# Side-chain replacements in a minibinder for a type II methyltransferase

An arginine on a target helix is the most distinctive residue of this site on a type II methyltransferase. In the starting complex it meets an aromatic ring, a carboxylate and an amide, all from the first helix of a 66-residue, three-helix minibinder. All structures and outcomes here come from computation, and none is a laboratory measurement.

Target sequence: MSDVKLYNDDCMKVLPSLADGSISLTLTDIPYDEVNRKSGGLRNLDKSHADIITFPLDDFIDEVVRITSGSIYIFCGSVQVSHIRNRLIEHKLSVRHCIWEKTNPSPMNGQHIWLSSIENCVFAKKSSAVFNEHCKSAVWRNAIEHYKDHPTPKPIKLMERLIEASSNVGDTVLDPCMGSGAIGVAAKQCGRNFIGIEMNEEYYKMTEERINSKSESILSFM

Starting binder sequence: QTIISLLAMMFDVMQLMQDNGIDIGEDSKKMFAIYYKTKENPTDENIIKAKKEIVSIYKKALAEKQ

A model of the two together, with the target as the first chain:
Amino acid sequence: MSDVKLYNDDCMKVLPSLADGSISLTLTDIPYDEVNRKSGGLRNLDKSHADIITFPLDDFIDEVVRITSGSIYIFCGSVQVSHIRNRLIEHKLSVRHCIWEKTNPSPMNGQHIWLSSIENCVFAKKSSAVFNEHCKSAVWRNAIEHYKDHPTPKPIKLMERLIEASSNVGDTVLDPCMGSGAIGVAAKQCGRNFIGIEMNEEYYKMTEERINSKSESILSFM
Amino acid sequence: QTIISLLAMMFDVMQLMQDNGIDIGEDSKKMFAIYYKTKENPTDENIIKAKKEIVSIYKKALAEKQ
């Protein structure tokens, strides 16, 4: 049975309460625009909030490194990659800039600029961290989710791959900016314990429903 | 029926669309518009209507993929 602990709070208030090295794997998608101060990783649902808060990225990284005994994955915007990478290197971690390549990118603005077809992730690990994939590319393509008769890969399946690569069954996964809860859903499906933090009350309640409760059947509306 | 349950279903539908290889970019904008409109008057009737609209977006996208 996987244990799930969800907090509706600012991650910078919760992280200090977590003990050194108590988390096997931190896997998160941080805010890269500063207009969504309440969401911690939720950029689109609370657009009515005009206040801008600078996310305290250095303090965040320092706390994540302290509490994580294994690996750290931070999905981020292209503007943030170098800074996150450099901060993690200062902590003496092994660091890799990883790419999730979307093989069917939106054609939006394709006549005017290169199509946006990638998501950035900064990977870092401590020397003793579990790593269960060997000799695999840091560019994650739809190859993760190749299905002959099925749609191309899902974000849940990518999260499951990363969780399986960087933890064992029964380990604890932390997402301090859990947003829609996809990482929590994946951690539970993989038999890991999960700690999730989300500042936005509405997203917190939604993630509690998605992770802990049975979802309403979509078929009943078809 | 709660606004929270609508938000949860919306994300489950987006995941289902990804499971079927459907690019959710433009469709996600429509789903969020439905969500915000419903949030202005979240009666049980309006929430159920919104859920049906979101599922209809999925059905149309799935049909067009073929």

The arginine is target Arg210, and its binder partners are Phe11, Asp12 and Gln15. Earlier in helix 1, binder Ile4 and Leu7 rest against target Glu202 and Met206. Helix 2 reaches the same glutamate through Tyr35 and Lys39, while helix 3 covers Ile218, Phe221 and Met222 at the target's C-terminus.

## Round 1: Gln15 to Ser

Changing binder Gln15 to Ser, in helix 1, has a large positive predicted effect, and the variant becomes the current lead. The glutamine lies against target Ile156 and hydrogen bonds to Arg210, and serine does both with a much shorter side chain. Binder Ile4 also gains contact with target Glu209. Since position 15 keeps its partners, the likely benefit is size: a small hydroxyl side chain may let the helix settle more comfortably.

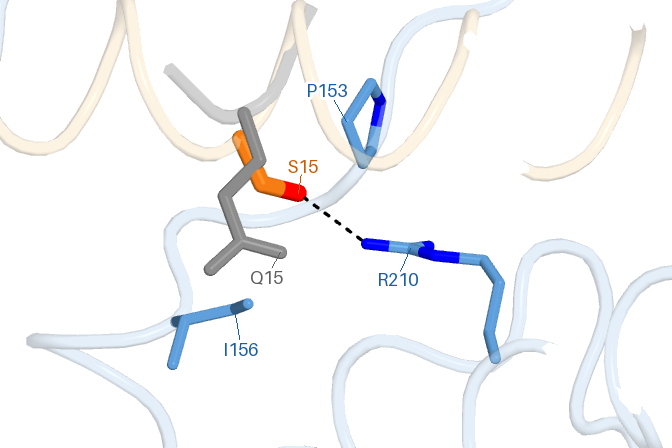
Binder Gln15 to Ser, with the old side chain in gray, the new one in orange, and target Pro153, Ile156 and Arg210 in blue. Each close-up shows one of several predicted models, with close polar atoms joined by dashes; the description keeps to bonds found in a majority of the models.

## Round 2: Ile48 to Glu

Binder Ile48 to Glu, in helix 3, ranks about level with the current lead and is not kept. Isoleucine only grazes target Phe221, whereas glutamate rests against the ring. Elsewhere, binder Ala8 takes over from Ile4 in touching target Glu209, and binder Gln1 loses a hydrogen bond to target Glu216. These gains and losses may simply cancel.

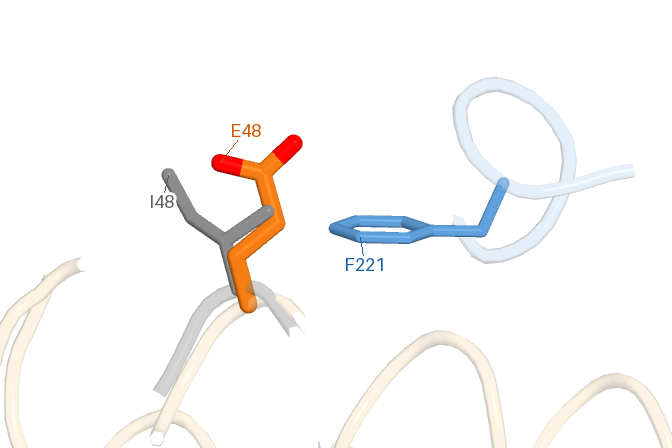
Binder Ile48 to Glu beside target Phe221.

## Round 3: Ile4 to Lys

The calculation strongly disfavors binder Ile4 to Lys, and the isoleucine stays. In the current lead, this residue near the start of helix 1 lies across target Glu202, Lys205, Met206 and Glu209. The variant cannot be placed reliably on the target, so its contacts are unknown. Nearby glutamates might seem to invite a lysine, but the position probably depends on nonpolar packing against the methionine and the carbon stems of its charged neighbors.

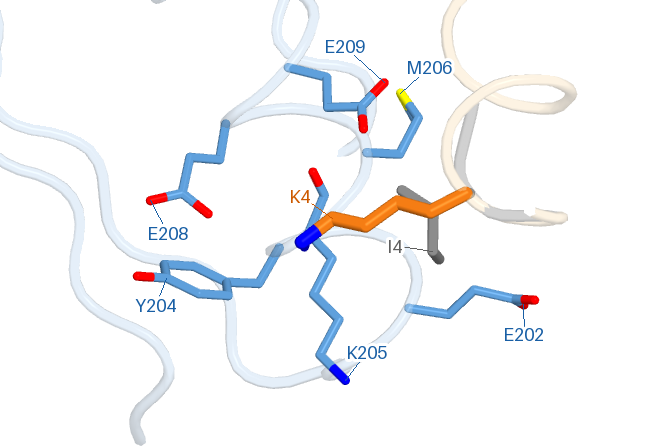
Binder Ile4 to Lys, overlaid on the earlier design's pose, with target Glu202, Lys205, Met206 and Glu209.

## Round 4: Lys59 to Arg

Binder Lys59 to Arg, late in helix 3, is predicted to be harmless but no help, so the current lead stands. Lysine lies against target Met222 and hydrogen bonds to its backbone. Arginine keeps the positive charge but only brushes Phe221 and Met222. Losing that bond at no evident cost suggests that it contributes little.

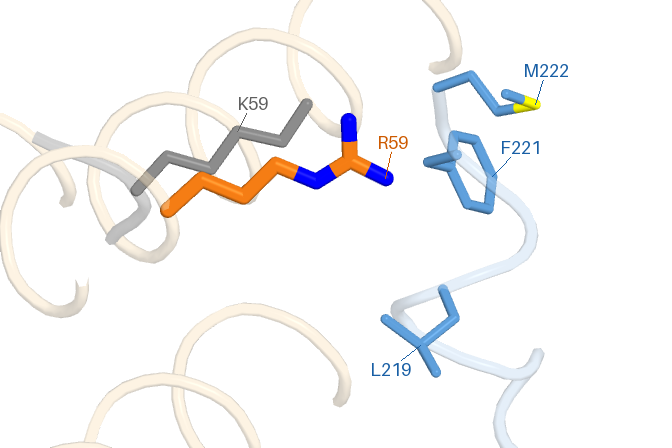
Binder Lys59 to Arg near target Leu219, Phe221 and Met222.

## Round 5: Gln18 to Met

Binder Gln18 to Met, in helix 1, comes out ahead in the prediction and joins Ser15 in the current lead. Glutamine hydrogen bonds to target Glu145 and the backbone of Pro153. Methionine gives up those bonds and nestles among target Ile144, Pro153, Lys154 and Pro155. A flexible, nonpolar chain plausibly suits this proline-rich surface, and it costs less to remove from water than an amide does.

Other contacts shift too, and may share in the effect. Binder Phe11 reaches target Pro151, Ser15 bonds to the backbone of target Lys154, and Asp19 meets target Pro155. Meanwhile binder Leu16, Ile24 and Phe32 lose touch with target Ile218, Thr152 and Pro151, respectively.

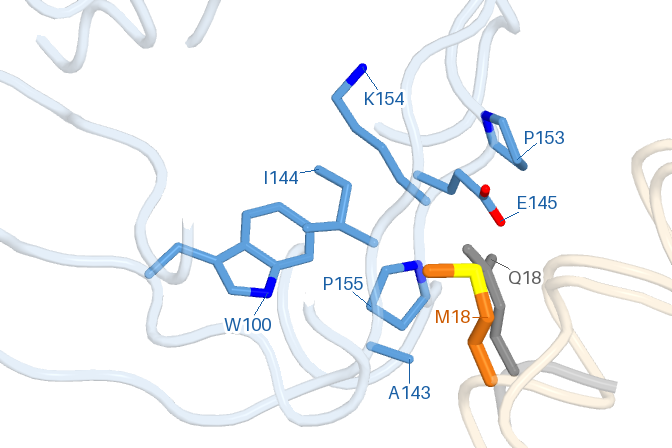
Binder Gln18 to Met among target Ile144, Glu145, Pro153, Lys154 and Pro155.

## Round 6: Met9 to Phe

Binder Met9 to Phe, in helix 1, leaves the ranking essentially unchanged and is not carried forward. Methionine here contacts target Phe221, and the phenyl ring reaches Ile218 as well, while binder Ile4 loses contact with target Met206. This nonpolar patch appears to accept either hydrophobic side chain without rewarding the extra bulk.

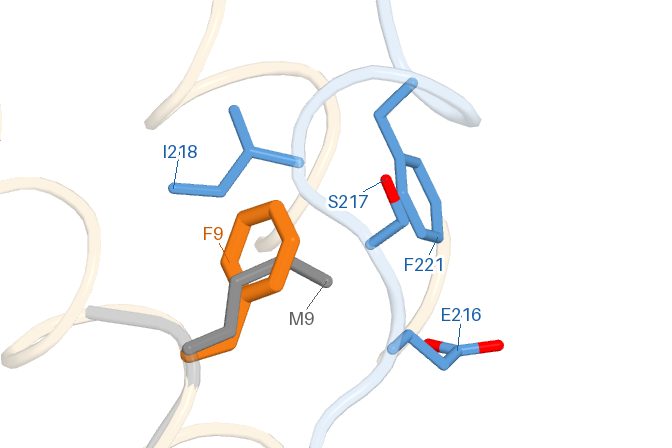
Binder Met9 to Phe with target Glu216, Ser217, Ile218 and Phe221.

## Round 7: Ile48 to Glu, with Met18 present

Made on the current lead, binder Ile48 to Glu ranks far worse and is dropped. The isoleucine again sits at the very edge of target Phe221, but this time the variant yields no dependable binding arrangement. The same replacement is neutral in round 2, where the sequence differs only at position 18. The contacts do not explain the difference, which warns against assuming that a tolerated replacement transfers between backgrounds.

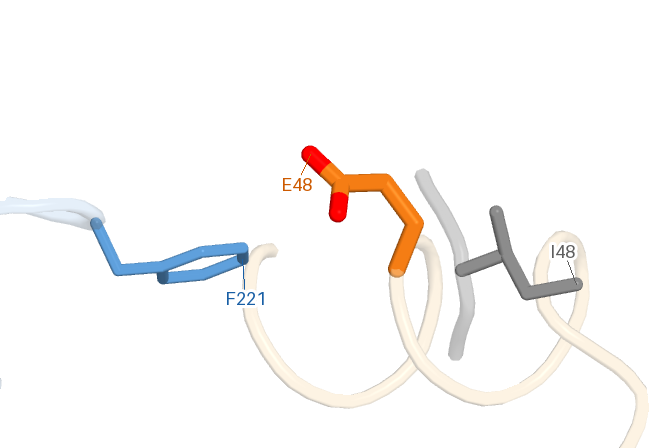
Binder Ile48 to Glu, shown with target Phe221.

## Round 8: Phe11 to Tyr

Binder Phe11 to Tyr, in the middle of helix 1, is predicted to be helpful and enters the current lead. Phenylalanine sits among target Pro151, Pro153, Ser180, Met206 and Arg210, with its own backbone hydrogen bonded to the arginine. Tyrosine preserves all of this and adds a hydrogen bond to the backbone of Pro151.

The likely advantage is that the hydroxyl finds a polar partner without disturbing the ring's packing. New hydrogen bonds also link the backbone of binder Met18 to target Asn142, and binder Tyr36 to target His150.

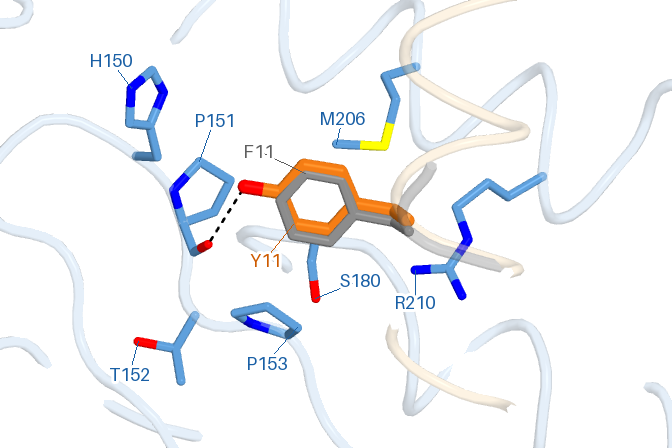
Binder Phe11 to Tyr amid target His150, Pro151, Pro153, Ser180, Met206 and Arg210.

## Round 9: Lys51 to Arg

Binder Lys51 to Arg, in helix 3, has a large negative predicted effect, so lysine is retained. It forms a salt bridge with target Glu216 and lies against Phe221, a pairing that suits its charged tip and hydrocarbon stem. The arginine variant has no trustworthy placement to inspect. Because the charge is conserved, the longer reach or broader shape of the guanidinium group is a possible cause.

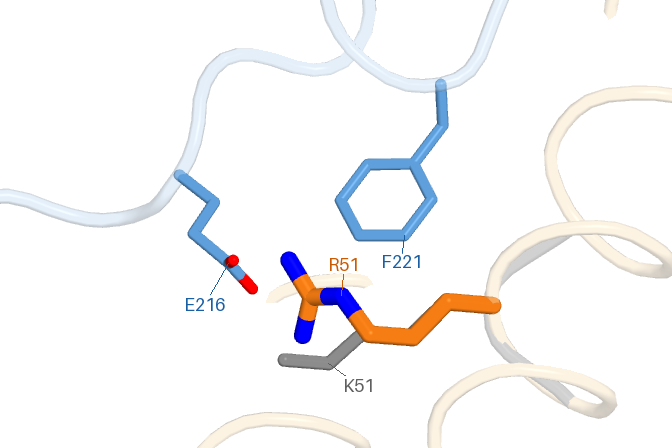
Binder Lys51 to Arg, superimposed on the earlier design's pose, with target Glu216 and Phe221.

## Round 10: Met9 to Phe, with Tyr11 present

The calculation is again indifferent to binder Met9 to Phe, and the current lead keeps methionine. In this background both side chains touch target Ile218 and Phe221. The ring finds no new partner, which supports the view that methionine already supplies the hydrophobic cover this spot can use.

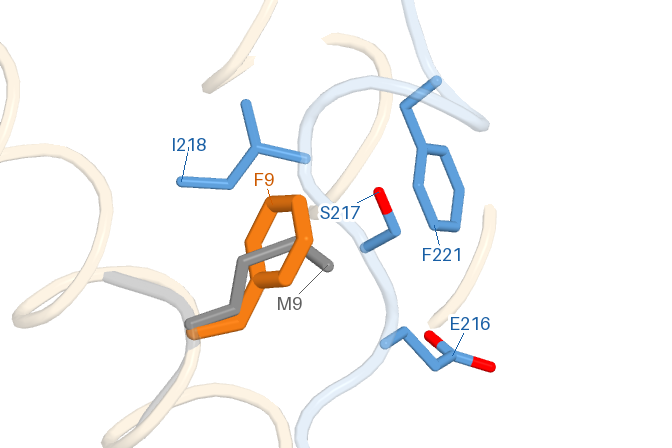
Binder Met9 to Phe next to target Ile218 and Phe221.

## Round 11: Asp19 to Glu

Binder Asp19 to Glu, near the end of helix 1, comes out behind in the prediction and is set aside. Both acids contact target Pro155, Ile156 and Lys157 and hydrogen bond to the backbone of Ile156 and Lys157. The only contact lost is between binder Ile24 and target Pro153, so the contacts explain little. Backbone NH groups at the start of a helix are good partners for a carboxylate, and the shorter aspartate may reach them with less strain or loss of freedom.

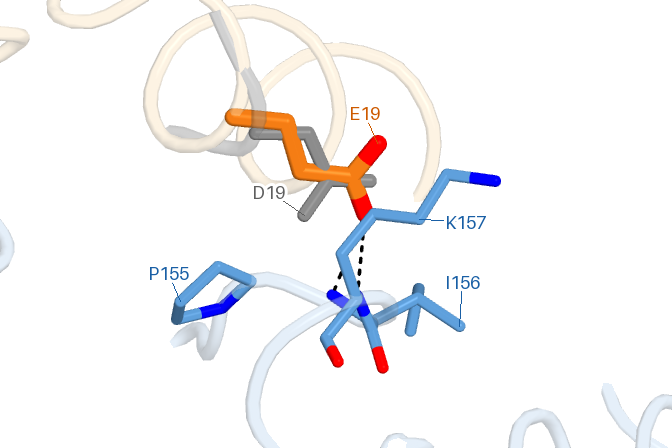
Binder Asp19 to Glu facing target Pro155, Ile156 and Lys157.

## Round 12: Leu7 to Met

The predicted effect of binder Leu7 to Met, in helix 1, is negligible, and leucine remains. Leucine rests on target Glu202 and Met206, and methionine extends that footprint to Tyr203. Either medium-sized nonpolar chain seems adequate, and an added contact alone does not guarantee a better ranking.

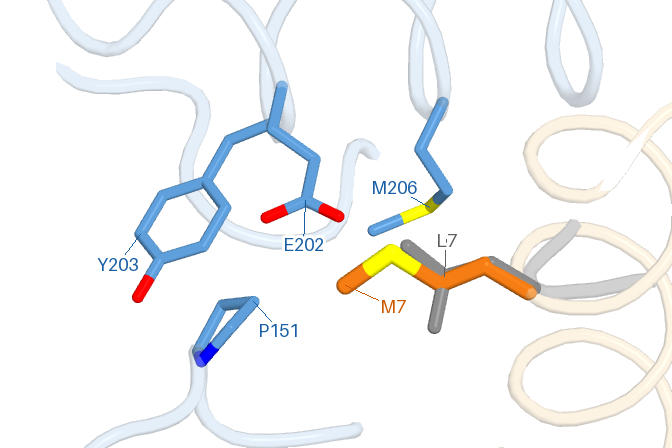
Binder Leu7 to Met with target Pro151, Glu202, Tyr203 and Met206.

## Round 13: Ser15 to Asn

Binder Ser15 to Asn is predicted to be very harmful, and the current lead keeps serine. Asparagine retains the hydrogen bonds to target Arg210 and the Lys154 backbone, still touches Ile156, and adds contact with Pro153.

Around it, however, the interface rearranges. Binder Tyr11 no longer packs against target Pro151, Met18 loses its backbone bond to target Asn142, and Ala8 leaves target Glu209. In exchange, binder Ile4 picks up target Glu202 and Met206, and Met9 meets target Ser217. With both amides ranking far below serine, albeit in different backgrounds, the simplest inference is that a larger side chain here displaces helix 1.

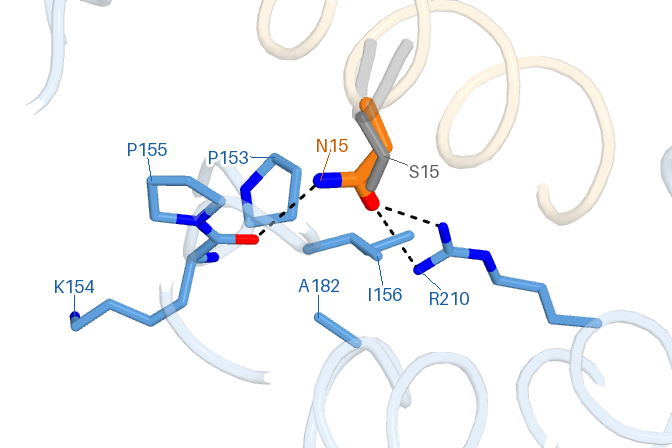
Binder Ser15 to Asn among target Pro153, Lys154, Ile156 and Arg210.

## Round 14: Val55 to Phe

Binder Val55 to Phe, in helix 3, falls far behind in the prediction and is not adopted. Valine fits against target Ile218, Phe221 and Met222, whereas the variant's position on the target is too uncertain to interpret. Both side chains are hydrophobic, so crowding is the probable cause: a space suited to valine may have no room for a ring.

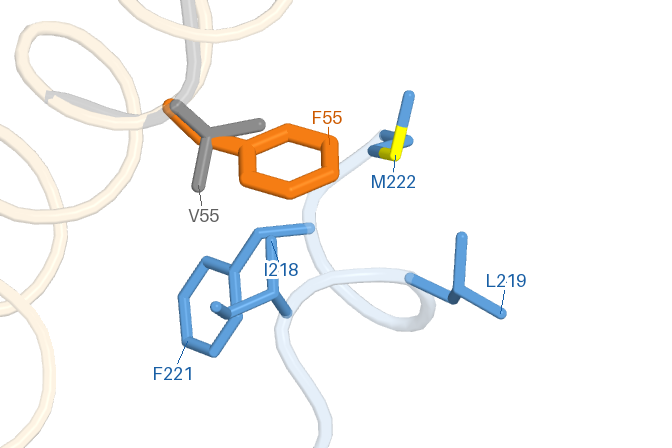
Binder Val55 to Phe, laid over the earlier design's pose, with target Ile218, Phe221 and Met222.

## Round 15: Met18 to Trp

Binder Met18 to Trp ranks worse, leaving the current lead unchanged. Tryptophan keeps methionine's packing partners, spreads onto target Ala143 and Glu145, and hydrogen bonds to the Pro153 backbone. However, the backbone bond to target Asn142 disappears, binder Asp23 loses its hydrogen bond to target Asn104, and binder Ile24 parts from target Pro153. The rigid indole may win its own contacts at the expense of the neighboring loop and the start of helix 2.

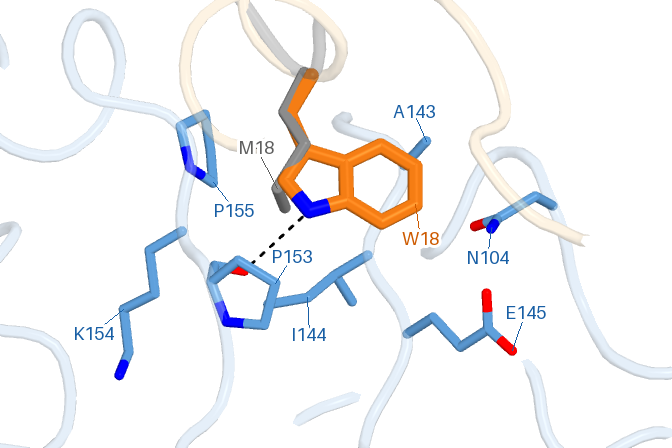
Binder Met18 to Trp with target Asn104, Ala143, Ile144, Glu145 and Pro153 through Pro155.

## The design with Phe11 to Tyr, Gln15 to Ser and Gln18 to Met

The best design overall carries the replacements from rounds 1, 5 and 8, all on one face of helix 1. It ranks far better than the start, and its interface is predicted with confidence.

Final binder sequence: QTIISLLAMMYDVMSLMMDNGIDIGEDSKKMFAIYYKTKENPTDENIIKAKKEIVSIYKKALAEKQ

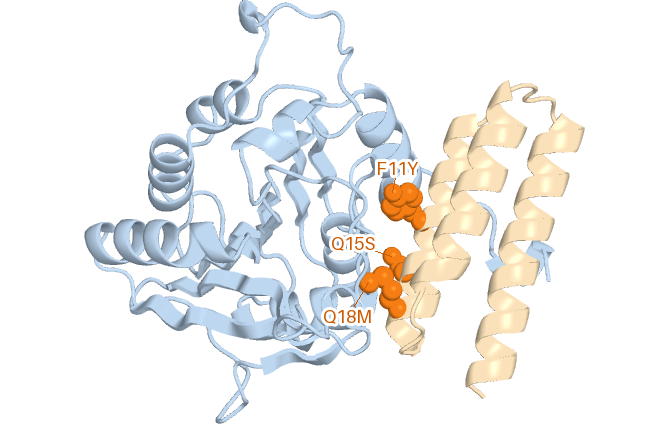
The whole final complex, with the target in pale blue, the binder in pale orange, and binder Tyr11, Ser15 and Met18 as orange spheres.

The predictions favor a first helix fitted closely against target Arg210 and the stretch from Pro151 to Lys157. On the binder, that means an aromatic ring with a hydroxyl at position 11, a small polar side chain at 15, a flexible nonpolar one at 18 and a short acid at 19. Binder Asp12 forms a salt bridge with the arginine, and helix 2 contacts target Tyr147, His150 and Glu202, though no round tests these binder residues.

Toward the target's C-terminus, the predictions favor keeping binder Ile4 for nonpolar packing, Lys51 for its salt bridge and compact Val55 for the hydrophobic patch. Binder positions 7 and 9 tolerate the other hydrophobic residues tried, and 59 tolerates arginine, all without gain. The calculation argues against lysine at 4, glutamate at 48 once Met18 is present, and larger side chains than those retained at 15, 18, 19, 51 and 55, even when the charge or general chemistry is preserved.